# Antibody Fv variants against a Cytophagaceae DUF3168 domain-containing protein

A phenylalanine projecting from a helix marks the site addressed here on a DUF3168 domain-containing protein from Cytophagaceae. The binder is an antibody Fv with heavy (HC) and light (LC) chains. All structures and outcomes are computational predictions, and no binding has been measured.

Target sequence: MKKTPLDILTILYKLLFASSLKTAITGSVYKQKRPTGSVLEDVVVNSLPVSGDQLQRGAGNVNIYVPDLLETVAGTELRIVDTARLKVLAELAVPLLTEFNCQQYRFWLGPTDVFEEPDTGQTYLNFRIEFQFFP

Starting design: VH: QVQLVQSGAEVKKPGSSVKVSCKASGGTFSEYAIHWVRQAPGQGLEWIGRILALFDLINYNQKFKGRATITADKSTSTAYMELSSLRSEDTAVYYCAREDDDDHSIIAYWGQGTLVTVSS VL: QIQLTQSPSSLSASVGDRVTITCSASSSSKDLYWYQQKPGKAPKAWIYYASNLMSGVPSRFSGSGSGTDYTLTISSLQPEDFATYYCQQHKGTQFTFGGGTKVEIK

Co-folded model of the target and the binder:
């Protein structure tokens, strides 16, 4: 049966929601969007297009949000990345996301990056997860 | 139609172990969490743990950690729960149950239950 | 460490009565569920996310609440509604059932 982006969302959501990463964060795991204005540590999964080929390819993102640290330097308040906390959460996430194989599909860890989320004063780790589905 | 069929009733002595099986049919097995829940006579429901077999992710109620072992065999679509060091207060009906297909994670499909009696 | 307190633990009611059961949680969560169990039977999933009825649940049932306080209401009790009702919540990877509320025929 042909797969869609919703299949990627479901796979990643179920994996992460059942994991020790879910237990470690202050917020929760969400499909597509987290609650507007959240300042908690949340995990958000989303999906990119899935190909229509006989061997379908697709990708998803796993985003881990962590509040920035506030530092006062010479009377100025600066927001800085909480690299220590991001690293702790990454150490829980990477083993889950590195590689998985079953009869119906496989996934593996693609590029990773770090992005600002200024609206909530946070930084998020982005994990690109590559998918291949078998007929 | 998802169906969960459990192994039969057991009578055990204190200090021994019991292993209850739960065979799933009529749907996908490994992609949905299987829970184990028990109910002592005249008492409420008590969650023991769950397994998401596809990813081999297992979580336990802390009360049972160290005594309960939950496993699954994907090739036979069968989940198992083993409880060791049995005591009389472990006398209960043991249910396996699968989460619903939808995202809300309610425990929708229940086995018929397995009575485990622990007596001298 | 979630604690769920159901009240009352039992009640007696007549057919046609309005019945209200409460569930108080030690922490806030949208993941609050209700189950119905009849004697000698496995529980049945009844209400998810506090207020959404499972397929096949009669419309006389409703759920409400937010934060830590939740209710299940039966607007006009029917003979088939005599059962024990359990609330259930999960946080992280831990699942907890309430103590149950037994609804009996008066």
């Amino acid at each position: 049966m042909k797969k869609t982006p919703l299949d990627i969302l479901t796979i990643l959501y179920k994996l992460l929601f059942a994991s020790s990463l879910k237990t470690a964060i202050t917020g929760s795991v969400y499909k597509q969007k987290r609650p507007t204005g959240s300042v908690l540590e949340d995990v958000v999964v989303n999906s990119l297009p899935v190909s229509g080929d006989q061997l379908q390819r697709g990708a998803g993102n796993v985003n881990i949000y962590v509040p920035d640290l506030l530092e006062t330097v010479a009377g100025t308040e600066l927001r800085i990345v909480d690299t220590a906390r991001l690293k702790v959460l990454a150490e829980l996430a990477v083993p889950l996301l590195t590689e998985f194989n079953c009869q119906q599909y496989r996934f593996w860890l693609g590029p990773t990056d770090v992005f600002e989320e200024p609206d909530t004063g946070q930084t998020y780790l982005n994990f690109r997860i590559e998918f291949q589905f078998f007929p | 139609q998802v169906q969960l069929v459990q192994s039969g009733a057991e009578v055990k002595k204190p200090g021994s172990s019991v292993k209850v099986s739960c065979k799933a049919s009529g749907g996908t097995f490994s992609e949905y969490a299987i829970h184990w829940v028990r109910q002592a006579p005249g008492q409420g429901l008590e969650w023991i743990g769950r397994i998401l077999a596809l990813f081999d992710l297992i979580n336990y109620n802390q009360k049972f950690k160290g005594r309960a072992t939950i496993t699954a065999d994907k090739s036979t679509s069968t989940a198992y729960m083993e409880l060791s060091s049995l005591r009389s207060e472990d006398t209960a009906v043991y249910y396996c149950a699968r989460e619903d297909d939808d995202d809300h994670s309610i425990i929708a499909y229940w086995g018929q239950g397995t009575l485990v009696t622990v007596s001298s | 460490q979630i604690q769920l307190t159901q009240s009352p633990s039992s009640l007696s009611a007549s057919v046609g009565d309005r019945v209200t059961i409460t569930c108080s949680a030690s922490s806030s969560s949208k993941d609050l569920y209700w189950y119905q169990q009849k004697p000698g039977k496995a529980p049945k999933a009844w209400i998810y996310y506090a207020s959404n009825l499972m397929s096949g649940v009669p419309s006389r049932f409703s759920g409400s609440g937010s934060g830590t306080d939740y209710t299940l209401t039966i607007s006009s009790l029917q003979p088939e509604d005599f059962a024990t009702y359990y609330c259930q919540q999960h946080k992280g990877t831990q699942f907890t059932f309430g103590g149950g509320t037994k609804v009996e025929i008066k």

Numbering runs sequentially along each chain, and binder residues are marked HC or LC. Initially, LC His90 rests against that phenylalanine, target Phe17, while CDR-H2 covers a patch including target Leu15, Ala18, Phe100 and Phe107. Each trial modifies the incumbent, the best design so far, and is compared with it.

## 1. LC K30Y

Introduced into the starting design, LC K30Y is predicted to improve binding. The CDR-L1 lysine has no steady partner, whereas tyrosine lies against target Pro35 and Leu40, nonpolar residues that plausibly suit its ring. HC Glu99 also gains a salt bridge, and HC Asp100 a backbone hydrogen bond, to target Lys14. The swap is kept.

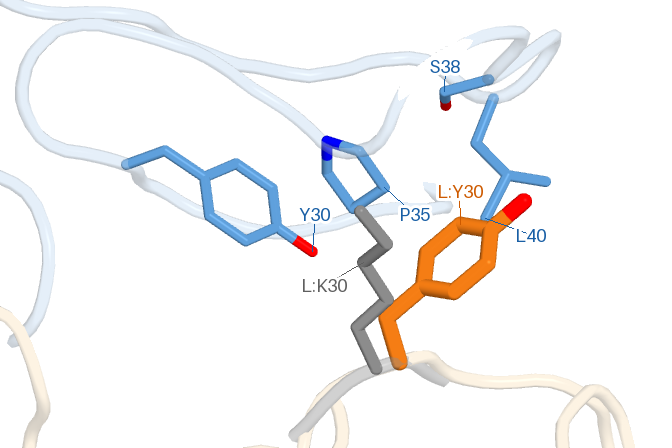
LC K30Y is shown near target Pro35 and Leu40, with the old side chain gray, the new one orange and target residues blue. Throughout, dashed lines are the polar contacts of just the one model drawn; a bond that most other predictions lack is treated as absent in the text.

## 2. HC L54W

The computed outcome for HC L54W is a large loss. In CDR-H2, leucine contacts target Phe100 and Cys102, but with tryptophan the binder cannot be placed reliably. The indole is probably too bulky here, and leucine stays.

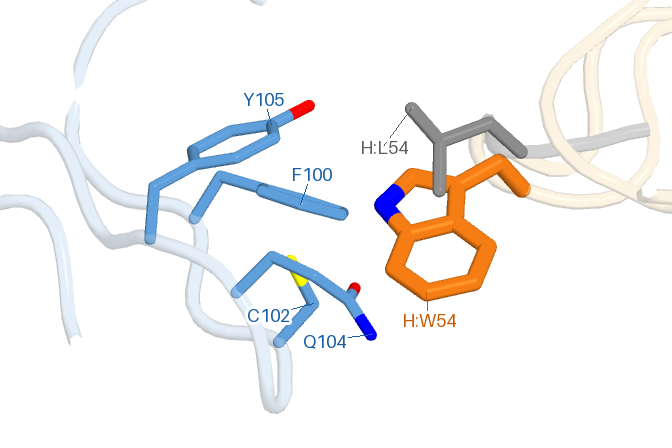
HC L54W is shown with target Phe100, Cys102, Gln104 and Tyr105.

## 3. HC L52T/LC K91D

If HC L52T/LC K91D is made, binding is expected to be much poorer. HC Leu52 in CDR-H2 touches target Ala18, and LC Lys91 in CDR-L3 grazes target Lys22. The variant has no dependable pose, and neither swap can be blamed individually. Both are dropped.

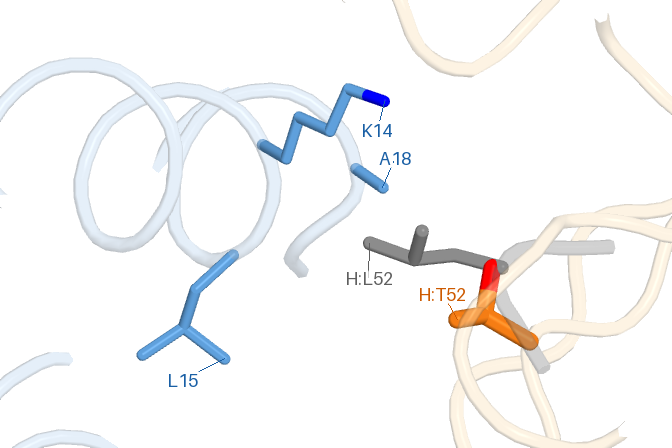
HC L52T appears beside target Lys14, Leu15 and Ala18.

## 4. HC L54P

For modelled binding, HC L54P is strongly detrimental. Leucine's packing against target Phe100 and Cys102 gives way to an uncertain complex. Proline restricts the backbone and may distort CDR-H2. The incumbent stands.

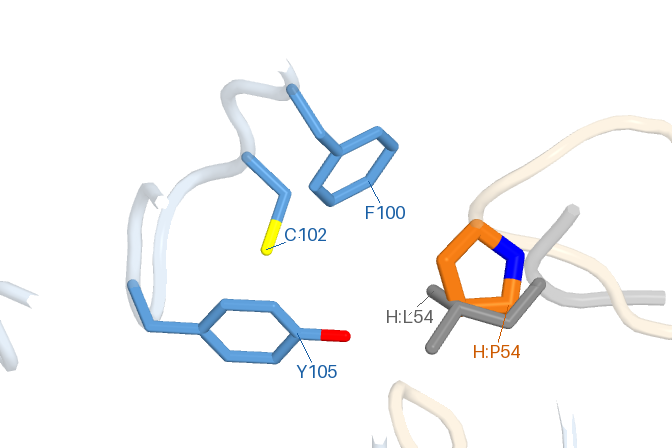
HC L54P is drawn with target Phe100, Cys102 and Tyr105.

## 5. LC Y30H

Carrying LC Y30H, the binder is essentially unchanged in predicted binding. Histidine trades the packing against target Pro35 and Leu40 for a hydrogen bond to target Tyr30, suggesting that the two interactions are of similar value. LC Tyr30 is retained.

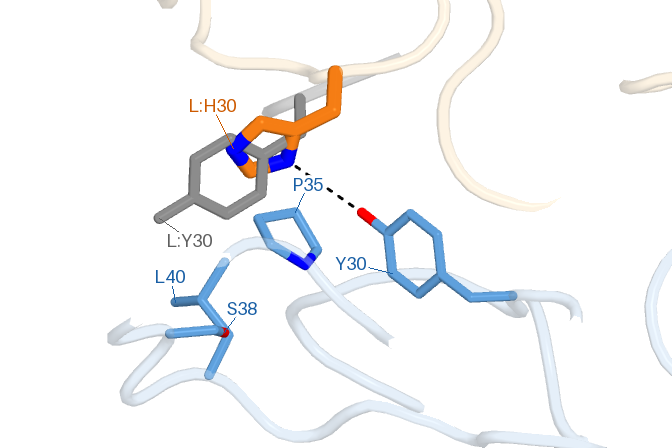
LC Y30H is shown among target Tyr30, Pro35, Ser38 and Leu40.

## 6. LC K91W

When introduced, LC K91W is predicted to impair binding. Tryptophan replaces a glancing contact with target Lys22 by packing against target Thr26, while HC Asp100 loses its backbone hydrogen bond to target Lys14. The new packing may come at a cost elsewhere, and lysine stays.

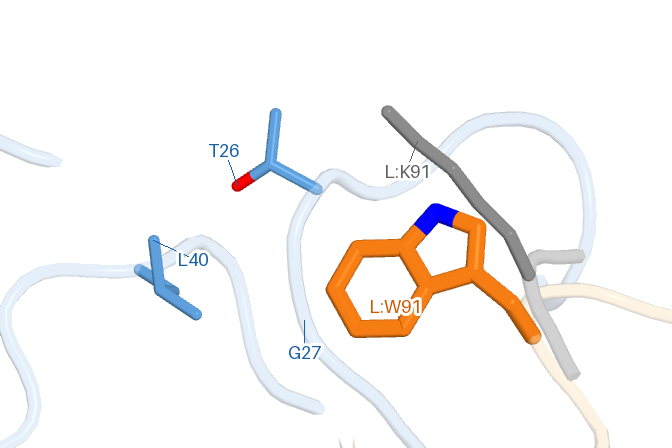
LC K91W appears with target Thr26, Gly27 and Leu40.

## 7. LC G92N

The modelled outcome for LC G92N is a loss. The CDR-L3 glycine forms a backbone hydrogen bond to target Lys22, whereas asparagine only brushes target Thr23. CDR-H3 also loses polar contacts with target Tyr13 and Lys14. Glycine, which may permit a backbone shape that seats both loops, is retained.

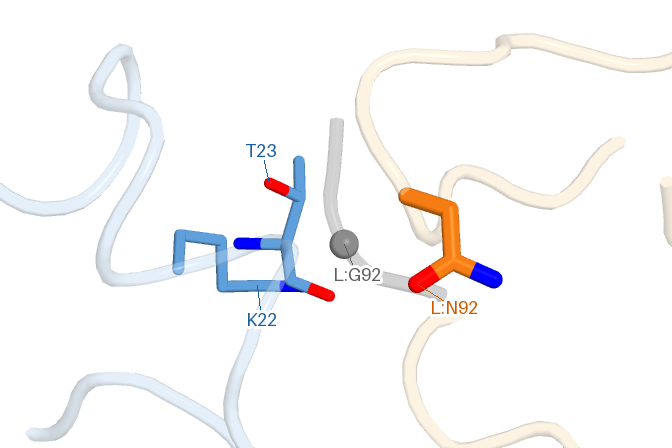
LC G92N is drawn beside target Lys22 and Thr23.

## 8. HC F55W/LC D31H

With HC F55W/LC D31H, binding is expected to be far poorer. HC Phe55 in CDR-H2 nestles among target Leu15, Phe100 and Phe107, and LC Asp31 in CDR-L1 hydrogen-bonds to target Ser28. No trustworthy pose emerges afterward. Crowding of the patch or loss of the polar bond could be responsible, and neither swap is kept.

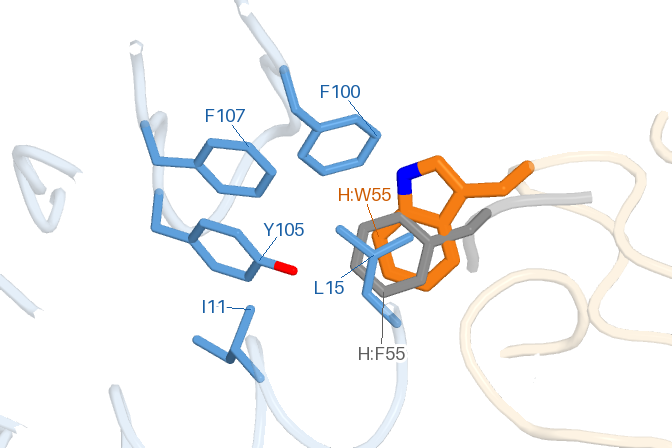
HC F55W is shown with target Ile11, Leu15, Phe100, Tyr105 and Phe107.

## 9. HC L54I

For predicted binding, HC L54I is beneficial. Isoleucine keeps the contact with target Phe100 and gives up target Cys102, while HC Asn59 gains a hydrogen bond to the backbone of target Ala18. Unlike tryptophan or proline, it preserves leucine's size, and its different branching may settle the loop. This variant becomes the incumbent.

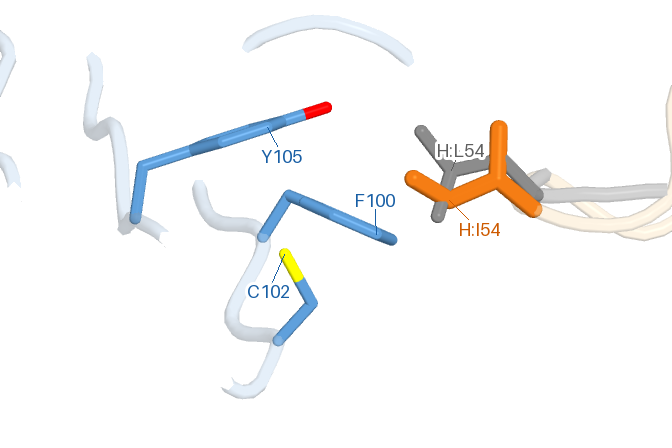
HC L54I appears near target Phe100, Cys102 and Tyr105.

## 10. LC Q94S

Carrying LC Q94S, the binder is comparable to the incumbent in computed binding. Neither residue at this CDR-L3 position steadily engages the target, which may explain the tolerance. New contacts elsewhere, with target Thr10 and Leu15, bring no evident advantage, and glutamine stays.

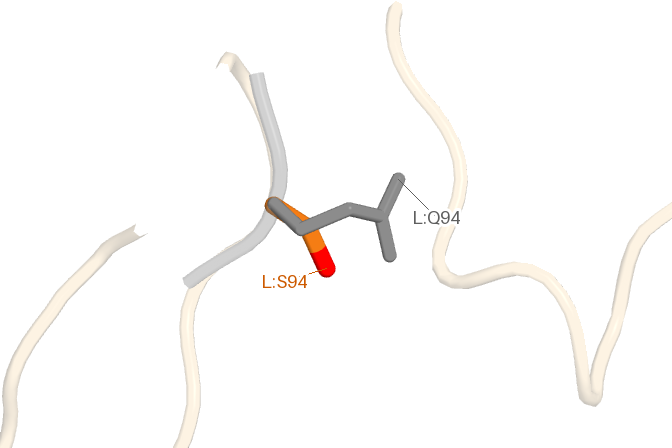
LC Q94S is shown with no target residue close enough to draw.

## 11. HC L57W/LC F95H

Introduced together, HC L57W/LC F95H are predicted to impair binding severely. HC Leu57 in CDR-H2 covers target Ala18, and LC Phe95 in CDR-L3 meets target Phe17. Enlarging one and making the other polar leaves the pose unresolved, so their separate effects are unknown. Both are discarded.

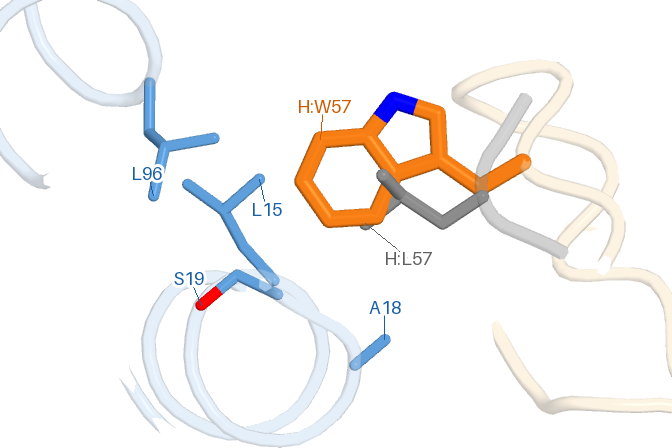
HC L57W is drawn with target Leu15, Ala18, Ser19 and Leu96.

## 12. HC Y32W

The predicted outcome for HC Y32W is a wash. Either CDR-H1 ring lies against target Lys14, and tryptophan also reaches target Thr10. There seems to be room for extra bulk but little reward, and tyrosine remains.

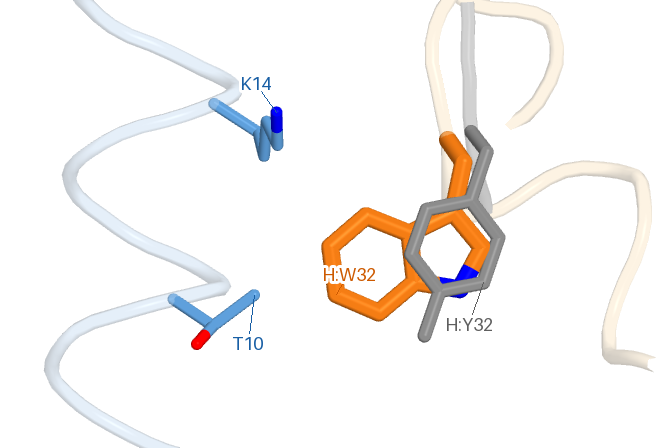
HC Y32W appears beside target Thr10 and Lys14.

## 13. HC F55L/LC K91S

If HC F55L/LC K91S is made, binding is expected to be much weaker. HC Leu55 touches target Lys14 and Leu15 but lacks phenylalanine's contacts with target Phe100 and Phe107. LC Ser91 exchanges a marginal contact with target Lys22 for a backbone hydrogen bond to target Thr23.

The pose shifts, separating HC Ile54 from target Phe100 and bringing HC Glu31 near the like-charged target Asp7. Losing the aromatic anchor is a plausible cause, although the swaps are not tested separately. Neither is kept.

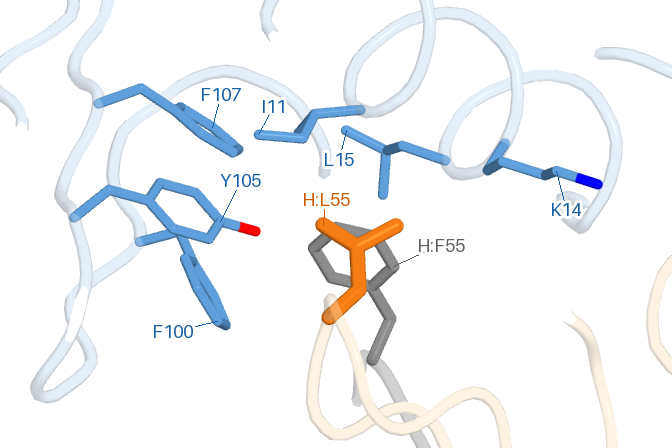
HC F55L is shown with target Lys14, Leu15, Phe100 and Phe107.

## 14. HC L57I/H104P

For modelled binding, HC L57I/H104P is strongly beneficial. Isoleucine preserves the contact with target Ala18. In CDR-H3, proline rests against target Tyr13 and Phe17, where histidine has no stable contact. HC Asp101 gains a backbone hydrogen bond to target Lys14, although HC Leu52 leaves that lysine and HC Asp103 loses its salt bridge to target Lys31. Proline often stacks well on aromatic rings, but the gain can be assigned only to the pair. Both swaps are kept.

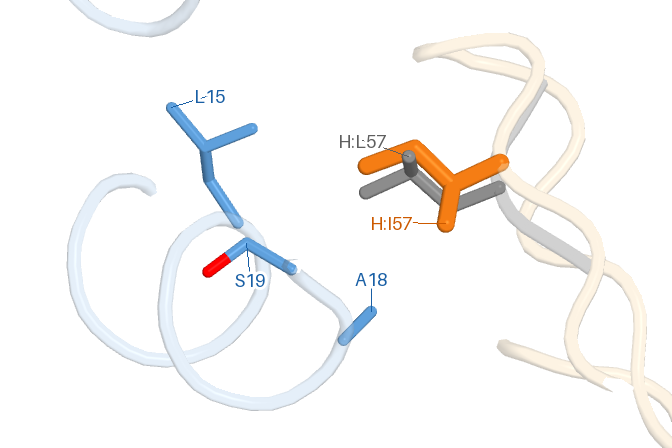
HC L57I is drawn near target Leu15, Ala18 and Ser19.

## Final design and target preferences

The best design combines LC K30Y with HC L54I/L57I/H104P. Its interface is confidently modelled, and its predicted binding is far better than that of the starting design.

Final design: VH: QVQLVQSGAEVKKPGSSVKVSCKASGGTFSEYAIHWVRQAPGQGLEWIGRILAIFDIINYNQKFKGRATITADKSTSTAYMELSSLRSEDTAVYYCAREDDDDPSIIAYWGQGTLVTVSS VL: QIQLTQSPSSLSASVGDRVTITCSASSSSYDLYWYQQKPGKAPKAWIYYASNLMSGVPSRFSGSGSGTDYTLTISSLQPEDFATYYCQQHKGTQFTFGGGTKVEIK

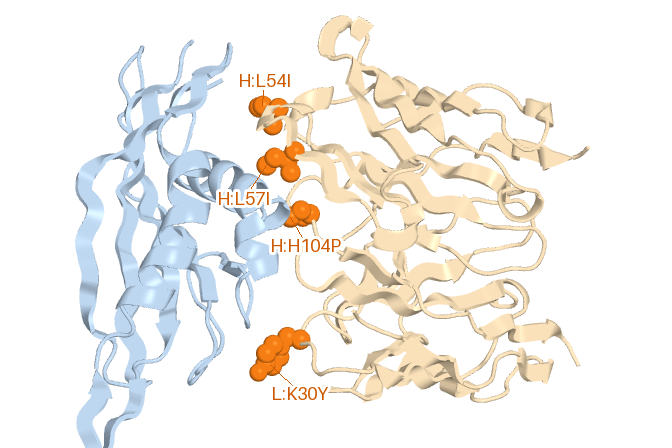
The final complex shows the target in pale blue, the binder in pale orange and the changed side chains as orange spheres.

The predictions favor closely fitted nonpolar side chains in CDR-H2: phenylalanine at HC 55 against target Leu15, Phe100 and Phe107, isoleucine at HC 54 against target Phe100 and Tyr105, and a medium aliphatic residue at HC 57 over target Ala18. They also favor surrounding target Phe17, here with HC Arg50, Pro104 and Ser105 and LC His90 and Phe95.

Polar support comes from an acid at HC 99 facing target Lys14, and from LC Gly92 and Thr93 hydrogen-bonding to target Lys22 and Thr23. Tyrosine or histidine is preferred to lysine at LC 30, although that position is not among the final model's main contacts.

The predictions disfavor tryptophan or proline at HC 54, tryptophan at LC 91 and asparagine at LC 92. Replacing HC Leu52, HC Phe55, LC Asp31 or LC Phe95, or enlarging HC 57, also looks risky, though that evidence comes only from paired swaps.